Side-chain swaps in a minibinder against sesame PP2-B10

The target is the F-box protein PP2-B10 from Sesamum, or possibly one domain of it: MGKREVKWIFSLDPETGKNCFTLGAAKLVVFLPESWEIKSHPKSRFEEVVVPRDSWGFDIRGRINTRMLSPETLYEAYLVFELADKGTKMEYFALPFFARARVTNFFRGRELDIYRPRRQEKMVRLFQPSSGRDDGWMEIQLGCFYVGYGLRGEVEARLLDINYRMDIVVEGIEFRPIKAKKGTRSNFWISST

The starting binder is a 63-residue miniprotein: SNKEDMQELVENGGEQLSDETYQRIVKEVAGVKELPSLDDLTEEELFEVIKRLDREIVKKEEQ

In silico complex, binder last:
Amino acid sequence: MGKREVKWIFSLDPETGKNCFTLGAAKLVVFLPESWEIKSHPKSRFEEVVVPRDSWGFDIRGRINTRMLSPETLYEAYLVFELADKGTKMEYFALPFFARARVTNFFRGRELDIYRPRRQEKMVRLFQPSSGRDDGWMEIQLGCFYVGYGLRGEVEARLLDINYRMDIVVEGIEFRPIKAKKGTRSNFWISST
Amino acid sequence: SNKEDMQELVENGGEQLSDETYQRIVKEVAGVKELPSLDDLTEEELFEVIKRLDREIVKKEEQ
Repeated sequence: MGKREVKWIFSLDPETGKNCFTLGAAKLVVFLPESWEIKSHPKSRFEEVVVPRDSWGFDIRGRINTRMLSPETLYEAYLVFELADKGTKMEYFALPFFARARVTNFFRGRELDIYRPRRQEKMVRLFQPSSGRDDGWMEIQLGCFYVGYGLRGEVEARLLDINYRMDIVVEGIEFRPIKAKKGTRSNFWISST
Repeated sequence: SNKEDMQELVENGGEQLSDETYQRIVKEVAGVKELPSLDDLTEEELFEVIKRLDREIVKKEEQ
């Protein structure tokens, strides 16, 4: 009994109507492919998941063309994962991973992307109170990026582990629109006398 | 956090435009006469700044 042959998922966010896109693990780019095991998983939306091999770090990347996403929209990229072994020492997961999500835009074949982060990577930790999902998987944000108007581009979201941890199962990378919070600056509210 | 990421996007976009254009956009979105700190903007305001900066950069490249 095989899994569905789904390798990516497209949907619309019901609140905004903006595109949501998820890459399954089989569509991810891995550095040093011999450092990964590809397995089926009963809870995954996709046929295959990936697990890093023992004793080696990993560098995993998801890439999509921005035409799959909505223009003039802020996005977040999320790694969707599960802990592989509940007996694993929790102190290994207290150390940070390095993450990045960025877009490169092109205009008339020339790179126009100027929204490069000043920090090339951000530190993230997999054990956080807000990591749980309703479907039983966990997620952590890899980064935020902006899809502009009228441009062609590529998004790359990346997770790097240099601490040789082997205790996660990667389902995929999910790209979701964010809604900017409305608010009144405190200066206005101070004057409400 | 999303707000820090949005601030970085604003800073990077602003570097591609003249100081005059950048400051005008930020002041217009914030509704103030003096350039505010980005920390004082809401996420909605930061998003609007990002959108306007992007449109100006694209416009500049089309000319």

All structures and binding outcomes below come from computation, and none is measured.

Step 1 swaps binder Val32 to Glu and Phe47 to Trp. Val32, in a loop, grazes target Arg185, while Phe47 in helix 3 rests on target Glu72, Thr73, Leu74, Tyr146 and Ala180. Predicted binding moves sharply downward against the starting design, which remains the parent sequence. The variant cannot be placed reliably. The larger indole may not fit the site of Phe47, though Glu32 could also be responsible.

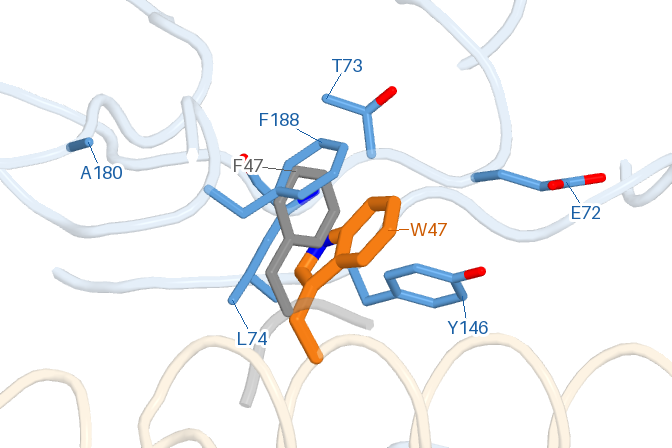
Binder Phe47 to Trp beside target Leu74, Tyr146 and Ala180, with the old side chain gray, the new one orange and target residues blue. Each close-up shows one of several predicted models, with close polar atoms joined by dashes; the text goes by what most predictions agree on, which may be fewer bonds.

Step 2 changes Glu44 to Leu and Lys51 to Glu, both in helix 3. Glu44 lies against target Lys182 and shares a backbone hydrogen bond with target Lys181; Lys51 touches target Glu72. With these swaps, affinity is expected to decrease, so both are dropped. Leu44 makes no lasting contact, and Glu51 touches target Tyr146 but brings a negative charge close to Glu72. Repulsion there and the lost hold on the lysine-rich loop are both plausible causes.

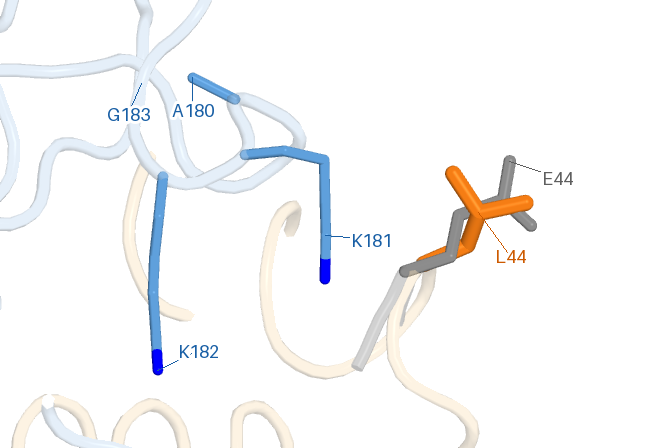
Binder Glu44 to Leu near target Lys181 and Lys182.

Step 3 takes Ala30 to Gly in helix 2 and Leu41 to Phe in a loop. The Ala30 backbone hydrogen-bonds to target Arg185, whereas Leu41 has no regular partner on the target. The pair is predicted to hurt binding and is not kept. Neither new residue engages the target, and binder Glu43 and Glu44 lose their hydrogen bonds to the target Lys181 backbone. The swaps may disturb the approach to helix 3.

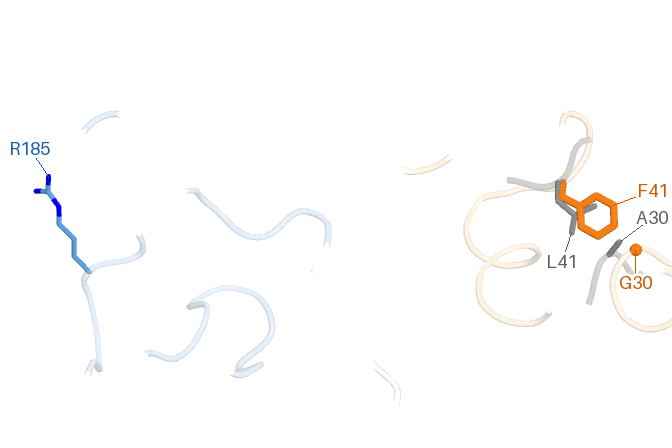
Binder Ala30 to Gly and Leu41 to Phe, with target Arg185.

Step 4 swaps Asp54 to Trp and Glu62 to Tyr in helix 3. Asp54 sits against target Tyr115 and Tyr146 and hydrogen-bonds to the target Tyr149 backbone; Glu62 touches target Phe107. The direction of modelled binding is steeply downward, and the parent sequence stands. No dependable complex emerges. A bulky ring in place of a short polar group may crowd the tyrosines.

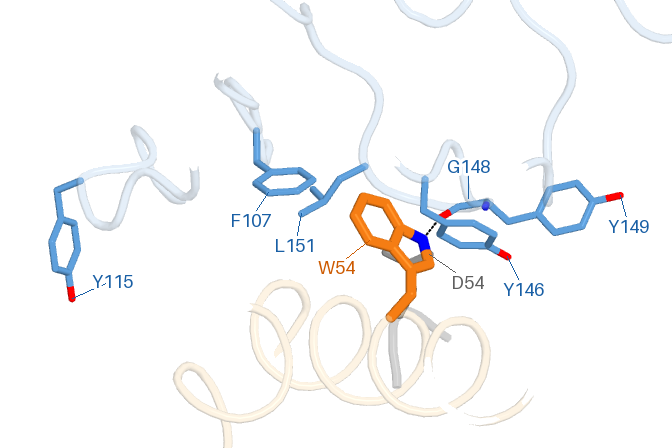
Binder Asp54 to Trp among target Tyr115, Tyr146 and Tyr149.

Step 5 changes Met6 to Trp and Gln16 to Phe in helix 1, where the old residues lean on target Leu74 and Ile114, respectively. With both rings in place, predicted affinity decreases greatly, and the variant is discarded. Its position on the target is uncertain. Although both partners are hydrophobic, rigid rings may fit them less well than flexible chains do.

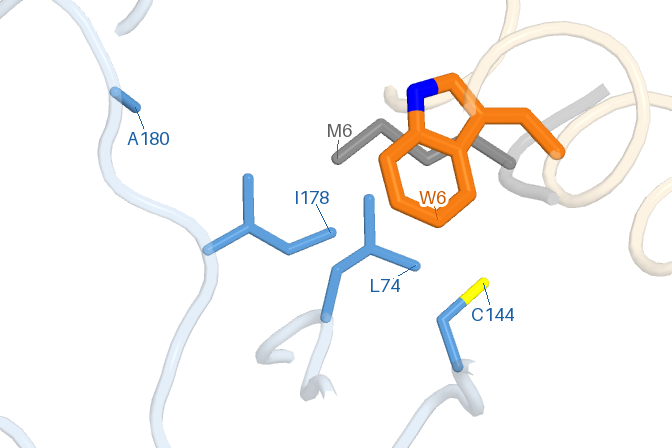
Binder Met6 to Trp near target Leu74, Cys144 and Ile178.

Step 6 takes Ala30 to Glu and Val32 to Gln. Both lie by target Arg185, Ala30 bonding through its backbone and Val32 only brushing it. These swaps badly hurt computed binding and are set aside. No reliable binding mode is found, and the old contacts do not explain so large a loss. Both polar replacements of Val32 fare poorly, so it may support the binder's own fold.

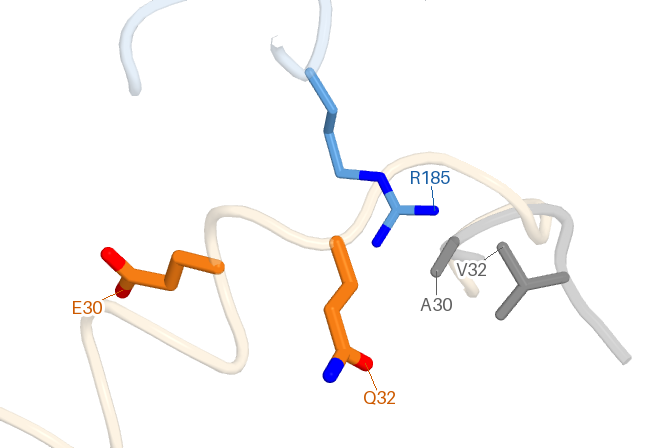
Binder Ala30 to Glu and Val32 to Gln, overlaid on the parent pose, with target Arg185.

Step 7 swaps Asn2 to Phe in helix 1 and Glu45 to Asn in helix 3. Asn2 hydrogen-bonds to target Glu76 and Gln141, and Glu45 lies along target Arg185. Predicted binding heads downward, leaving the parent sequence unchanged. The variant's placement is doubtful. A phenyl ring cannot make the hydrogen bonds of Asn2, and Asn45 lacks a charge to attract arginine, so either loss could matter.

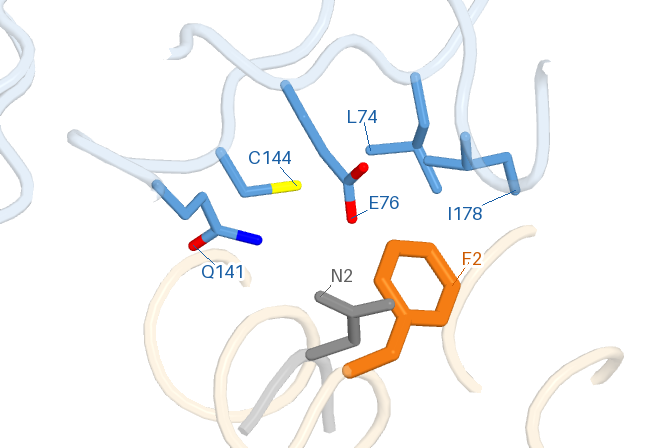
Binder Asn2 to Phe near target Glu76, Gln141 and Ile178.

Step 8 changes Glu43 to Lys and Leu53 to Met in helix 3. Glu43 contacts target Ala180 and Lys181, including the Lys181 backbone, while Leu53 has no consistent target contact. With this pair, affinity is expected to fall, and neither swap is retained. Lys43 comes close to target Lys179, the binder shifts, and binder Asp5 loses its salt bridge to target Lys122. The basic loop probably repels the new positive charge.

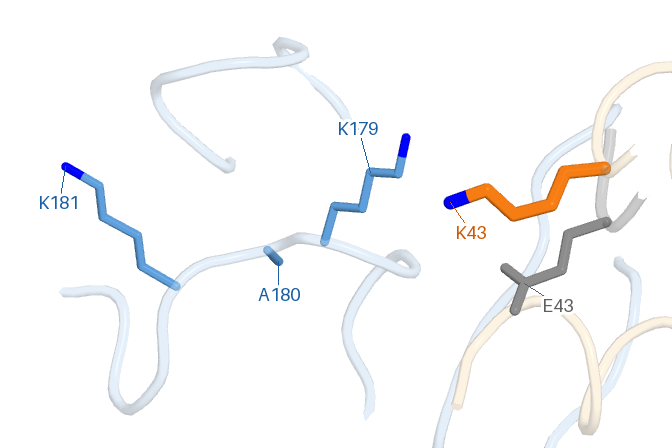
Binder Glu43 to Lys beside target Lys179, Ala180 and Lys181.

Step 9 takes Asp40 to Glu and Thr42 to Phe in the loop before helix 3. Asp40 grazes target Arg185, and Thr42 touches target Gly183. The pair is predicted to help binding, and the variant becomes the parent sequence. Glu40 makes a backbone hydrogen bond with Arg185, while binder Ala30 loses its own, and Phe42 spreads across target Gly183, Thr184 and Arg185. An exposed loop plausibly offers a ring both room and a surface to cover, though the two swaps' effects cannot be separated.

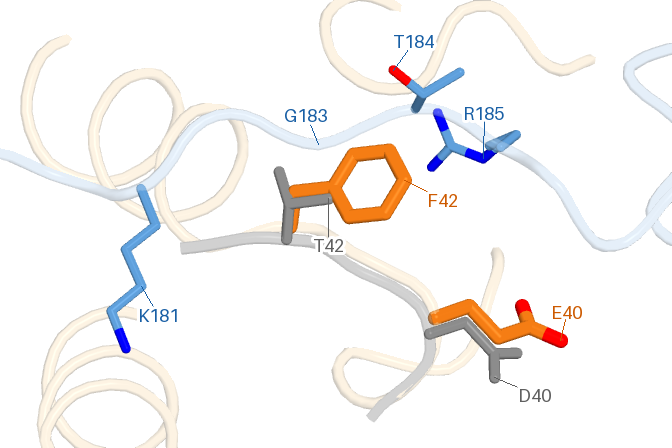
Binder Thr42 to Phe and Asp40 to Glu along target Gly183, Thr184 and Arg185.

Step 10 swaps Asn2 to His and Leu9 to Ile in helix 1. Asn2 now hydrogen-bonds to target Glu76, and Leu9 rests on target Tyr115. Modelled binding moves far downward from the new parent sequence, which is retained. No trustworthy pose results. Isoleucine branches closer to the backbone than leucine and may sit less well in this helix, but this pair alone cannot establish that.

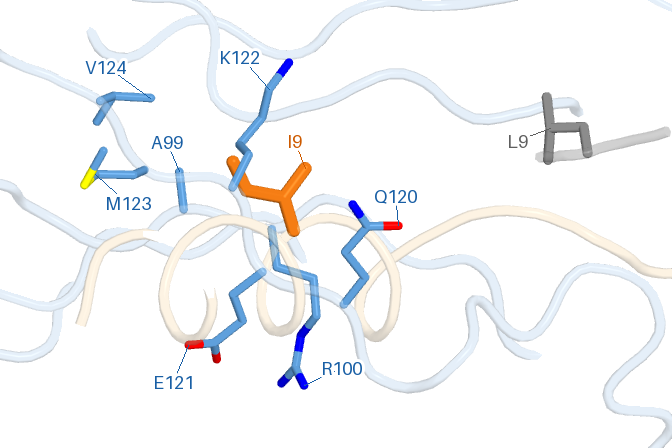
Binder Leu9 to Ile, overlaid on the parent pose, with target Gln120, Glu121 and Lys122.

Step 11 changes Met6 to Tyr and Glu45 to Gln. Met6 contacts target Leu74 and Ala180, and Glu45 forms a salt bridge with target Arg185. With these swaps, expected affinity drops steeply, so they are rejected. Tyr6 touches target Leu74, Cys144 and Ile178, but Gln45 disengages, and binder Glu40 and Phe42 lose contacts with the target's Gly183 to Arg185 stretch. The missing charge may loosen that loop, or the ring at position 6 may displace the binder.

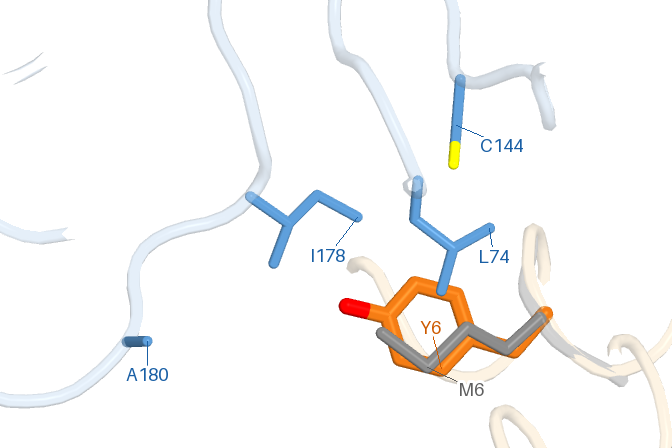
Binder Met6 to Tyr beside target Leu74, Cys144 and Ile178.

Step 12 takes Leu9 to Ile and Gly13 to Met in helix 1. Leu9 lies on target Tyr115, and Gly13 just reaches target Ile114. The pair leaves predicted binding essentially unchanged and is not carried forward. Ile9 now meets target Phe145, while Met13 covers target Tyr115 and Tyr146. New packing at position 13 may offset the departure of position 9 from Tyr115.

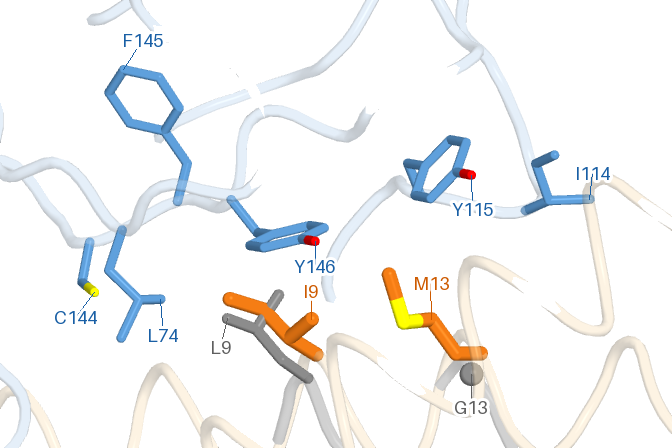
Binder Leu9 to Ile and Gly13 to Met near target Tyr115, Phe145 and Tyr146.

Step 13 swaps Asn12 to Asp in helix 1 and Lys33 to Arg in a loop. Asn12 touches target Tyr115 and hydrogen-bonds to the target Arg116 backbone; Lys33 has no stable target contact. Computed binding turns sharply downward, and the parent sequence stays. The complex is poorly defined. Aspartate lacks the amide that can donate a hydrogen bond to a backbone carbonyl, which may explain the loss.

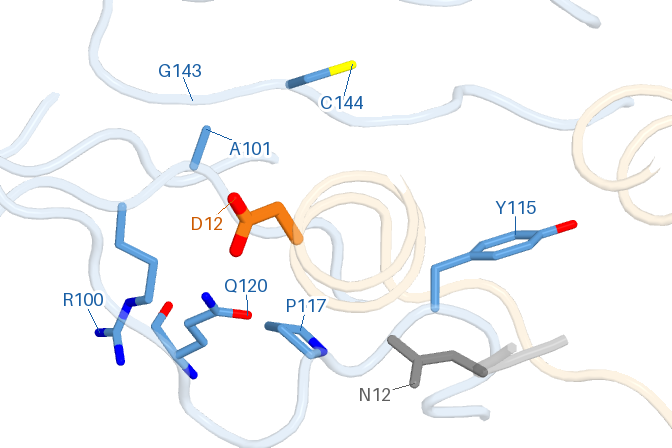
Binder Asn12 to Asp, overlaid on the parent pose, with target Tyr115 and Pro117.

Step 14 changes Ile50 to Tyr and Asp54 to Ile in helix 3. Both touch target Tyr146, and Asp54 also hydrogen-bonds to target Tyr115. With this pair, affinity is predicted to decrease severely, and both swaps are dropped. No convincing pose remains. Isoleucine cannot replace the hydrogen bond, and Tyr50 may be too large for its place.

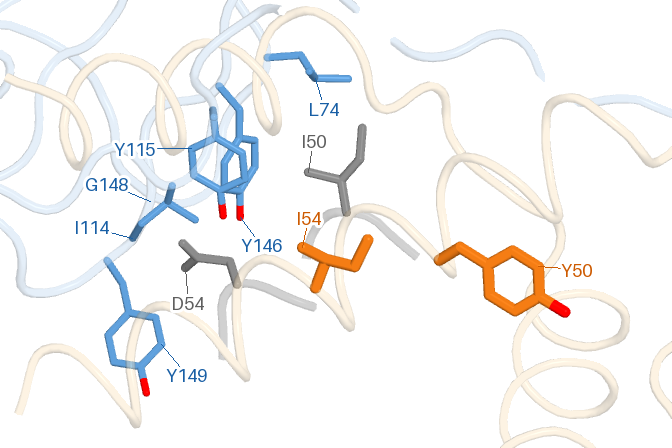
Binder Asp54 to Ile and Ile50 to Tyr, overlaid on the parent pose, with target Tyr115 and Tyr146.

Step 15 takes Glu8 to Gln and Asp54 to Glu. Glu8, in helix 1, lies on target Pro117 and bonds to the target Arg118 backbone; Asp54 holds the same two target tyrosines. The swaps greatly hurt modelled binding and are discarded. Placement is again unreliable. Gln8 removes a charge beside an arginine-rich loop, and Glu54 keeps its charge but adds length. Every replacement of Asp54 accompanies a large loss, suggesting a need for a short acid, although none is tested alone.

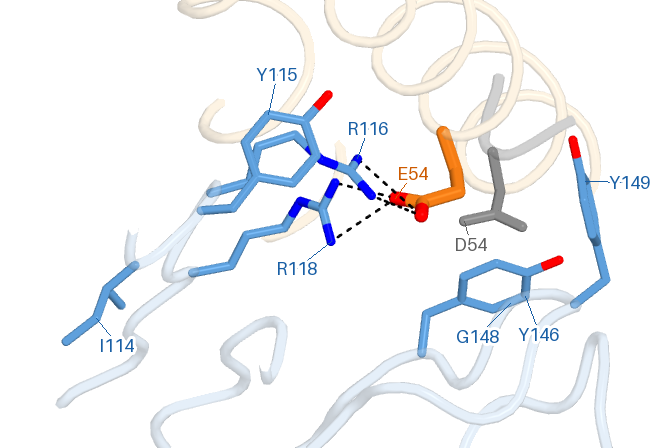
Binder Asp54 to Glu near target Tyr115, Tyr146 and Tyr149.

Step 16 swaps Lys51 to Pro and Glu61 to Gln in helix 3. Lys51 rests on target Tyr146, while Glu61 touches target Leu112 and forms a salt bridge with target Arg110. The predicted direction is strongly downward, so the parent sequence holds. Pro51 still touches Tyr146, but binder Phe47 no longer does, and Gln61 loses hold of the target. Proline lacks a backbone amide hydrogen and probably distorts the helix.

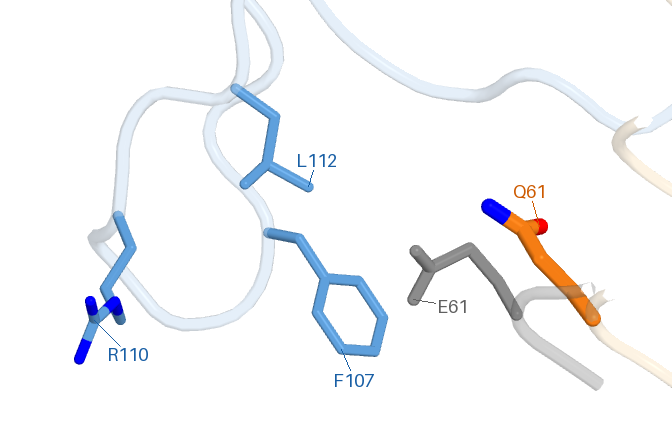
Binder Glu61 to Gln near target Phe107, Arg110 and Leu112.

Step 17 changes Asn2 to His and Gly13 to Met. Asn2 hydrogen-bonds to target Glu76, and Gly13 makes only slight contact with target Ile114. With these swaps, affinity is expected to increase, and both are kept. His2 preserves the bond and adds contact with target Ile178, Met13 settles on target Tyr115, and binder Glu8 gains a salt bridge to target Arg119. Binder Glu61 and Glu62 lose their contacts, which suggests these are dispensable. Each swap does better here than when paired with Ile9, so Leu9 appears worth keeping.

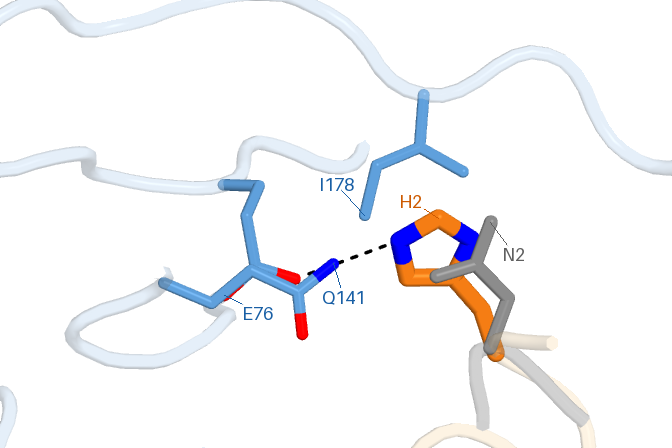
Binder Asn2 to His beside target Glu76, Gln141 and Ile178.

The best design carries Asn2 to His, Gly13 to Met, Asp40 to Glu and Thr42 to Phe. It has a confidently modelled interface and is predicted to bind far better than the starting design: SHKEDMQELVENMGEQLSDETYQRIVKEVAGVKELPSLDELFEEELFEVIKRLDREIVKKEEQ

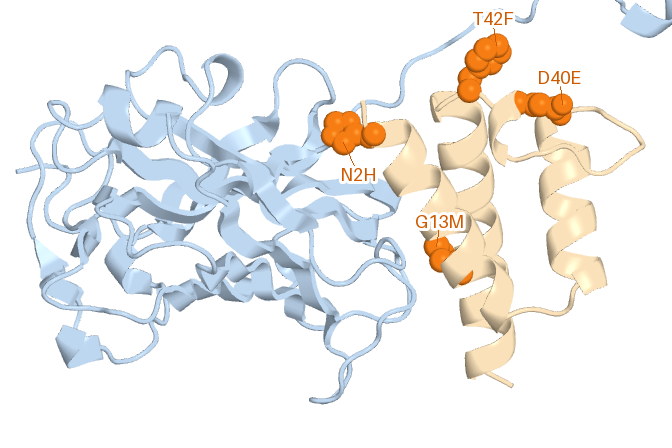
The whole complex, with the target pale blue, the binder pale orange and side chains that differ from the start as orange spheres.

The predictions favor a binder whose helices 1 and 3 cover target Leu74, Tyr115 and Tyr146 with Met6, Leu9, Met13, Phe47 and Ile50. Polar groups complete the fit: binder position 2 suits a hydrogen-bonding ring near target Glu76, position 12 an amide for the target Arg116 backbone, and position 54 a short acid for Tyr115. Binder acids at 5, 8 and 15 complement target Arg118, Arg119 and Lys122, while Glu40, Phe42 and the glutamates at 43 to 45 hold the target loop from Lys181 to Arg185. Near target Glu72, binder Lys51 and Arg55 supply positive charge.

On the evidence of paired swaps, the predictions argue against larger rings at binder positions 6, 47, 50 and 54, proline within helix 3, polar replacements of Val32, removing the charge at 8 or 45, and placing like charges beside target Glu72 or Lys179.